Designing a minibinder against a Streptococcus agalactiae glutaredoxin domain-containing protein

Target sequence: MTAKEAKNVINKNYNIVFYKKSCPYCKIAKKEILEKSKGSDITTFFADVETVSGKELVRKYRISKAPSIVAVRGDNLKVNLYAKDDEDGRMIVEKKVIKDSFR

Starting binder, 85 residues: NKLSKKELKKVKKEIDKFAELLLKMYKSENSSEAFKEEYGNMSDKEFKKVIKEEMLEMVQIQGDPKALEAVKTFFIILLFGPNPQ

A model of the two together, with the target as the first chain:
């Protein structure tokens, strides 16, 4: 496979799910994200923010919090938190954000 | 969400091959500045080691050997992808 052939396989529709192993917000959302990814045709990458590739993507997409999902759709992209605190300080999974990222 | 021992061995073998390919592409093509910033100070040995470790983690978190093709695509996007618009 040549470099030109490799470049031709670049998909312009994908998700990047950022996470950190020590992040409880990321942990509570993992099952929901994996389930939605399994049922979707949208390619999803899991980027550990503490890895070299994760650090590259954190910089590239200006990620400020680990439980972030980037939905790349052609020339457009959306960045959302997939988990956060509710008004009472309880951790919640942003199920609508996750659902919308996989349709 | 778990790879069998047989699946893991096969995935590691394919990852080894892909890490060699990615290194060759990095050396022969103009890569993105973001990729160069993160990977450009590595020896060939360090480059391949980091790529293999990260690819394996990405396949294992999904627990499906079919994820390997998406993981290969991920690193191609890192290598050649432009900065966000």
């Amino acid at each position: 496979m040549t470099a030109k052939e490799a470049k031709n396989v670049i998909n312009k529709n994908y998700n990047i799910v950022f996470y950190k192993k020590s992040c409880p917000y990321c942990k509570i959302a993992k099952k929901e994200i994996l389930e939605k990814s399994k049922g979707s045709d949208i390619t999803t990458f899991f980027a550990d923010v503490e890895t070299v590739s994760g650090k590259e993507l954190v910089r590239k997409y200006r990620i400020s919090k680990a439980p972030s999902i980037v939905a790349v759709r052609g020339d457009n992209l959306k960045v959302n938190l997939y988990a956060k605190d509710d008004e009472d300080g309880r951790m919640i999974v942003e199920k609508k954000v996750i659902k919308d990222s996989f349709r | 969400n778990k790879l069998s021992k047989k699946e893991l061995k096969k995935v590691k073998k394919e990852i080894d091959k892909f890490a060699e390919l990615l290194l060759k592409m990095y050396k022969s093509e103009n890569s993105s500045e973001a990729f160069k910033e993160e990977y450009g100070n590595m020896s060939d040995k360090e480059f391949k080691k980091v790529i293999k470790e990260e690819m394996l983690e990405m396949v294992q978190i999904q627990g499906d050997p079919k994820a390997l093709e998406a993981v290969k695509t991920f690193f191609i996007i890192l290598l050649f992808g432009p900065n966000p618009q």

In the starting model, binder helices 2 and 3 met the target helix bearing Val52, Ser53, Glu56 and Arg59, and helix 3 also reached target Tyr19, Lys21 and Phe46. Binder helix 4 lay across target Ile10, Tyr14, Phe45 and Leu57. All structures and binding changes described here were computed, and none was measured.

Each round made substitutions in the best binder so far, called the reference.

1. F35Y and I77V changed Phe35, whose backbone hydrogen-bonded to target Glu56, and Ile77, which packed against target Ile10, Tyr14 and Phe45. The pair was predicted to destabilize the complex. Tyr35 only grazed the target and Val77 kept just Ile10, suggesting that valine was too short for this hydrophobic patch, though either substitution could have contributed.

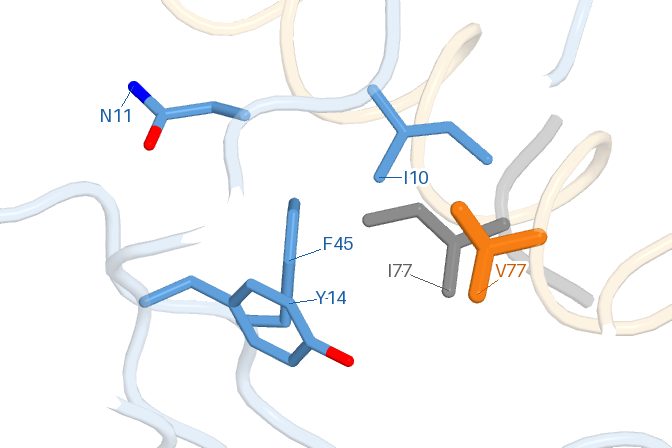
I77V near target Ile10, Tyr14 and Phe45, with the old side chain gray, the new one orange and target residues blue. In every panel, a dashed line is a polar contact in that particular model; the text goes by what most predictions agree on, which may be fewer bonds.

2. F74L replaced a ring lying against target Phe45, Ser53 and Leu57. Predicted stability was essentially unchanged, and the reference stayed. Leucine lost Ser53 but held both hydrophobic partners, so an aromatic ring seemed unnecessary.

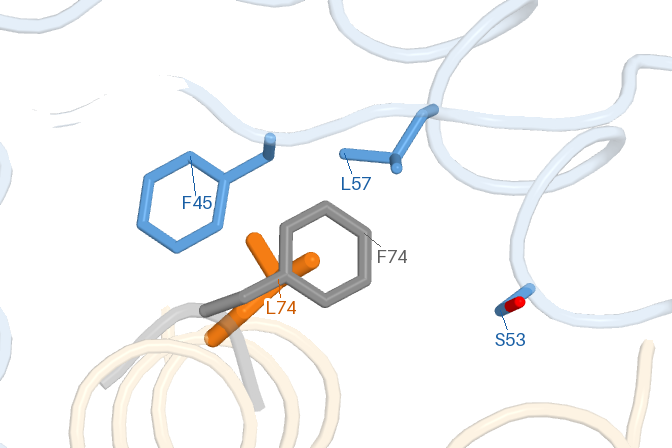
F74L beside target Phe45, Ser53 and Leu57.

3. F35I and V50A altered Phe35, with its backbone bond to target Glu56, and Val50, which touched target Val52. Together they were predicted to destabilize the complex. Ile35 made no lasting contact and Ala50 scarcely reached Val52, so both plausibly loosened the hold on that helix.

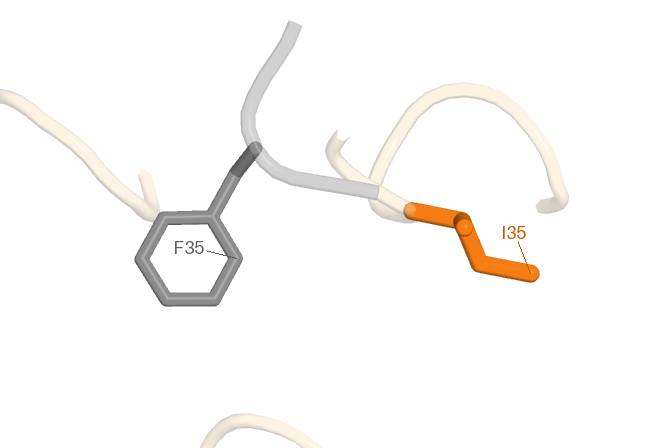
F35I, with the old binder laid onto the new pose and no target residue close enough to draw.

4. M42E, E54R and Q62N changed Met42, against target Val52; Glu54, hydrogen-bonded to target Val52 and Ser53; and Gln62, against target Phe46. The model predicted strong destabilization. The binder shifted, Glu42 and Asn62 lost contact, and Arg54 merely rested on Val52. Glutamate can accept hydrogen bonds from exposed backbone amides and arginine cannot, which may explain part of the loss.

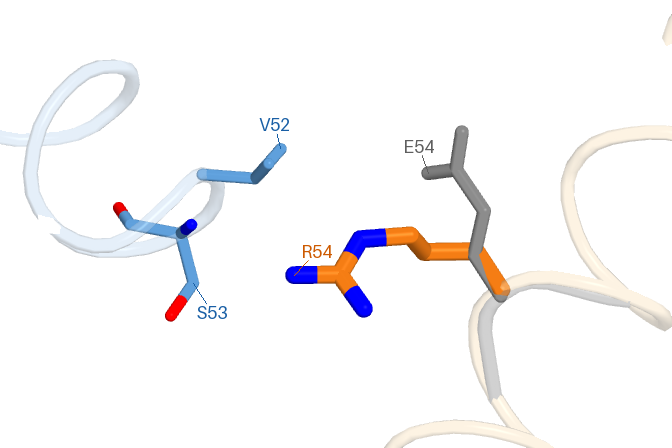
E54R near target Val52 and Ser53, with the old binder laid onto the new pose.

5. A34D put a carboxylate where alanine had touched target Glu56. It was predicted to stabilize the complex and became the reference. Asp34 still touched Glu56 despite their like charges, and binder Asn83 gained a hydrogen bond to target Lys12. The contacts did not clearly explain the gain, though nearby target Arg59 and Lys60 may have favored an acid.

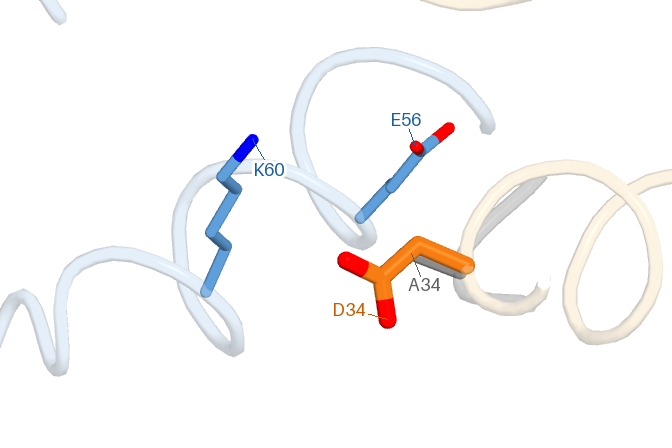
A34D beside target Glu56 and Lys60.

6. I61Y, F74L and P82E changed Ile61, against target Tyr19, Lys30 and Phe46; Phe74, against target Phe45, Ser53 and Leu57; and Pro82, only loosely in touch. The set left predicted stability about level and was not kept. Tyr61 retained isoleucine's partners, Leu74 again lost Ser53, and Glu82 only brushed target Lys60. Position 61 apparently had room for a ring.

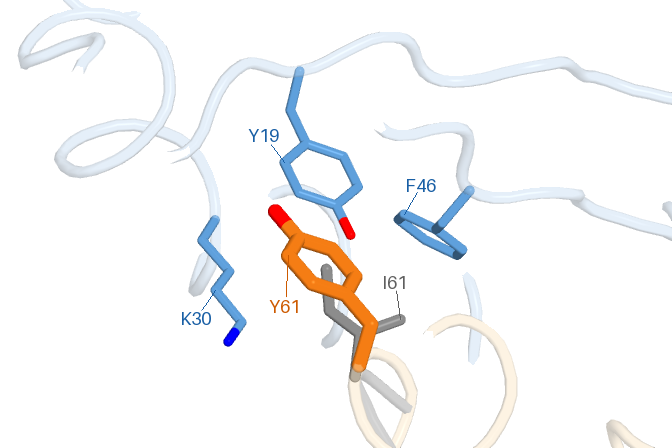
I61Y beside target Tyr19, Lys30 and Phe46.

7. E37K, E57D and P82K replaced Glu37, salt-bridged to target Arg59; Glu57, bonded to target Tyr19 and Lys21; and the peripheral Pro82. Destabilization was predicted. Lys37 set a positive charge beside Arg59, the shorter Asp57 lost glutamate's bonds, and Lys82 barely reached the target. Repulsion and lost reach were both plausible causes.

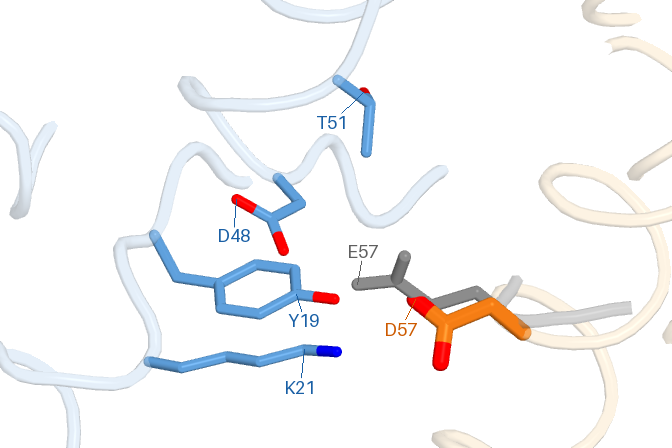
E57D near target Tyr19, Lys21, Asp48 and Thr51.

8. I77P changed the helix 4 residue packed against target Ile10, Tyr14 and Phe45. This was predicted to destabilize the complex severely. Proline kept only Ile10 and, lacking a backbone amide hydrogen, probably also disturbed the helix.

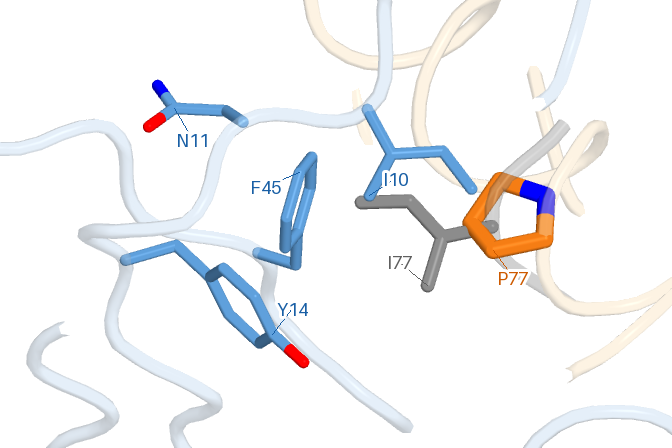
I77P near target Ile10, Tyr14 and Phe45.

9. L78M and P82K replaced Leu78, against target Ser53 and Leu57, and the lightly engaged Pro82. The prediction was a less stable complex. Met78 kept those partners and added target Glu56, but binder Ile76 and Ile77 lost target Ile10 and Tyr14, respectively. Methionine may have unsettled helix 4, or Lys82 may have been unwelcome near target Lys60.

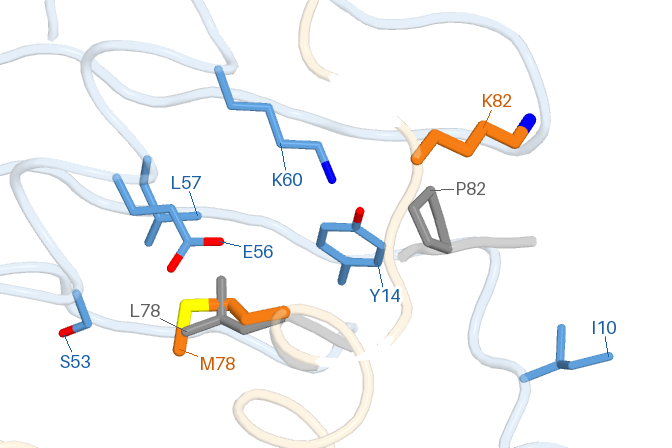
L78M and P82K among target Ile10, Tyr14, Ser53, Glu56, Leu57 and Lys60.

10. D34M and E57I removed two acids: Asp34, beside target Glu56, and Glu57, bonded to target Tyr19 and Lys21. They were predicted to destabilize the complex. Met34 spread across target Glu56, Arg59 and Lys60, while Ile57 hardly touched Tyr19. The added packing apparently could not make up for the missing carboxylates.

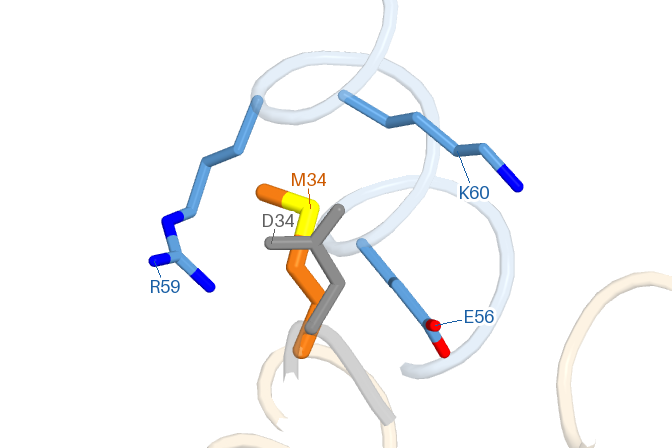
D34M beside target Glu56, Arg59 and Lys60.

11. Q62Y and I77Y enlarged Gln62, against target Phe46, and Ile77, against target Ile10, Tyr14 and Phe45. A large loss of stability was predicted. Tyr62 kept Phe46 and added hydrogen bonds to target Ser37 and Thr44, but Tyr77 held only Tyr14. A poor fit at 77 was the likelier cause, although it was not isolated.

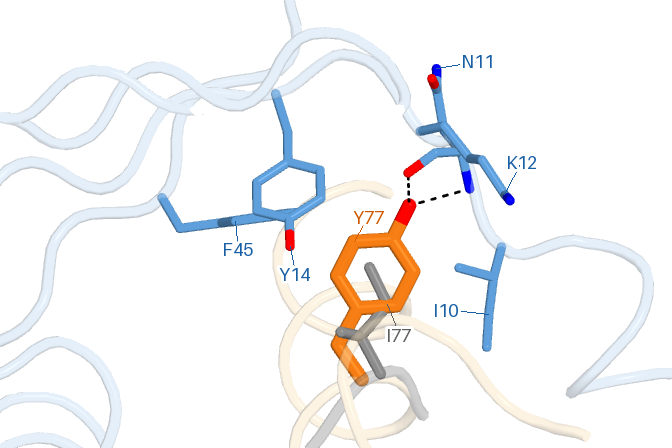
I77Y near target Ile10, Tyr14 and Phe45.

12. F75M replaced a ring resting on target Ser53. The model predicted that this would destabilize the complex. Met75 made no steady contact, and contacts also changed along binder helices 1 and 2, hinting that the ring had helped brace the binder.

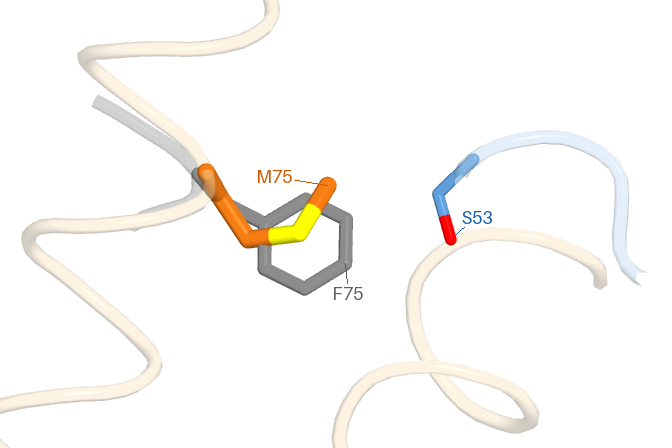
F75M near target Ser53.

13. L78A shortened the side chain packed against target Ser53 and Leu57. It was predicted to leave the complex less stable. Ala78 gained a backbone hydrogen bond to target Lys60 but lost both packing partners, probably leaving a hydrophobic gap.

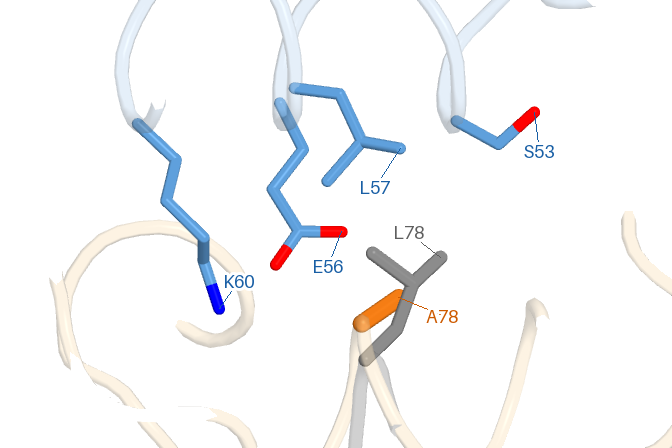
L78A near target Ser53, Glu56, Leu57 and Lys60.

14. Y39H, E54L and I61T changed Tyr39 and Glu54, both packed on target Val52 and hydrogen-bonded to Ser53, and Ile61, against target Tyr19, Lys30 and Phe46. The trio was predicted to destabilize the complex greatly. The binder moved: His39 only skimmed target Glu56, Leu54 kept just Val52, and Thr61 lost contact. As in round 4, losing the Glu54 hydrogen bonds was a likely contributor.

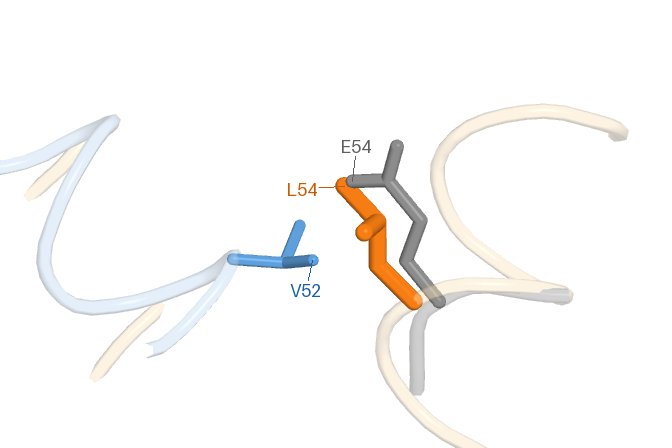
E54L near target Val52, with the old binder laid onto the new pose.

15. E29K reversed the charge of a loop residue touching target Ala3. Marked destabilization was predicted. Lys29 lost contact, and binder helix 1 came away from target Met1, Ala3 and Ala6. Repulsion from target Lys7, the salt-bridge partner of Glu29 in the starting model, may have been responsible.

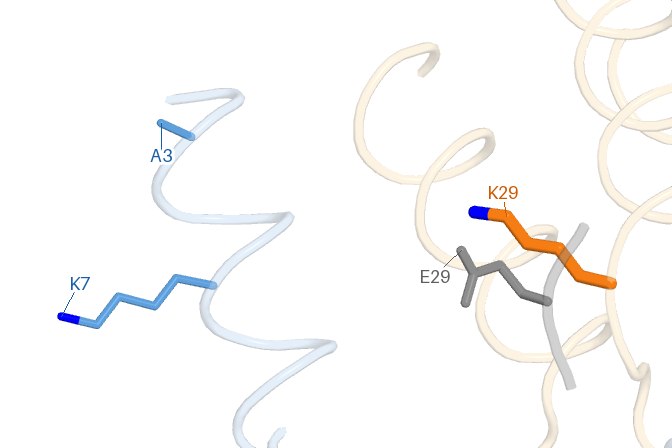
E29K near target Ala3 and Lys7.

16. E37I and A70N replaced Glu37, salt-bridged to target Arg59, and Ala70, barely reaching target Thr43 and Phe45. The pair was predicted to stabilize the complex and became the reference. Ile37 packed against Arg59 and Asn70 against Thr43. Arginine's aliphatic stem can accommodate a hydrophobic neighbor, and asparagine reaches farther than alanine, so either could have helped.

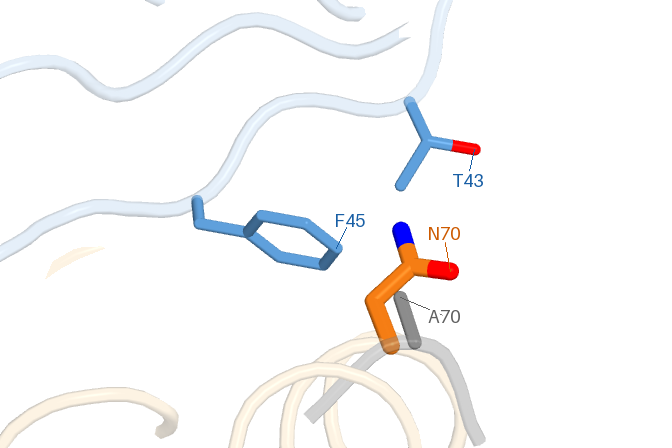
A70N beside target Thr43 and Phe45.

17. L22F, T73I and P82L changed Leu22, which had no steady target contact; Thr73, grazing target Val9 and Phe45; and Pro82, grazing target Ile10, Tyr14 and Lys60. They were predicted to stabilize the complex and were kept. Phe22 remained out of contact and Ile73 marginal, but Leu82 packed against target Ala6, Lys7 and Ile10. That packing was the most visible explanation, though it was not tested alone.

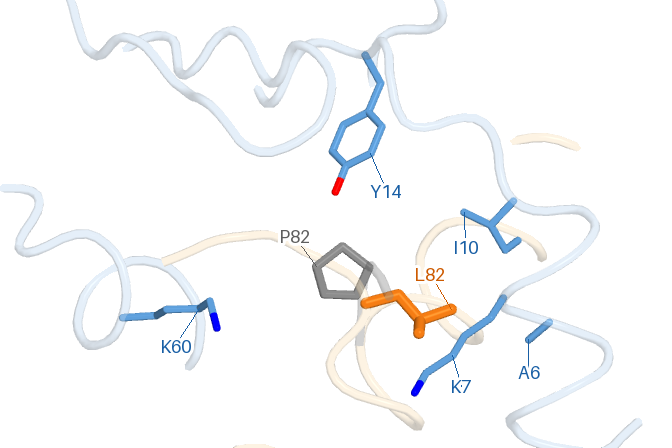
P82L among target Ala6, Lys7, Ile10, Tyr14 and Lys60.

The round 17 design was the best overall, carrying L22F, A34D, E37I, A70N, T73I and P82L. It was predicted to form a far more stable complex than the starting binder, with a confidently modelled interface in which Asp34 now formed salt bridges with target Arg59 and Lys60.

Final binder: NKLSKKELKKVKKEIDKFAELFLKMYKSENSSEDFKIEYGNMSDKEFKKVIKEEMLEMVQIQGDPKALENVKIFFIILLFGLNPQ

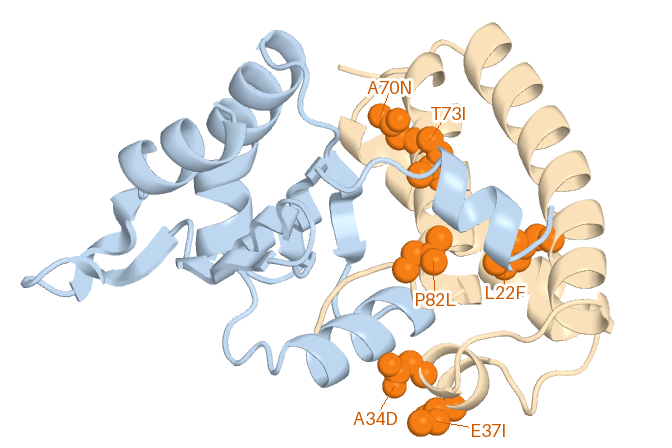
The final complex, with the target pale blue, the binder pale orange and side chains that differ from the start as orange spheres.

The predictions favored a hydrophobic binder helix 4: isoleucine at 77 against target Ile10, Tyr14 and Phe45, leucine at 78 and either phenylalanine or leucine at 74 against target Leu57, and phenylalanine at 75. They also favored designs with a bulky residue at 61, Tyr39 and Glu54 bonding to target Ser53, and Glu57 reaching target Tyr19 and Lys21. At the edges, they preferred aspartate at 34 and, as parts of combined substitutions, isoleucine at 37, asparagine at 70 and leucine at 82.

The clearest things to avoid, by these predictions, were lysine at 29, methionine at 75, proline at 77 and alanine at 78. Designs that replaced Glu54 or Glu57, resized Ile77, or put lysine at 37 or 82 also scored as less stable, though accompanying substitutions may have shared the responsibility.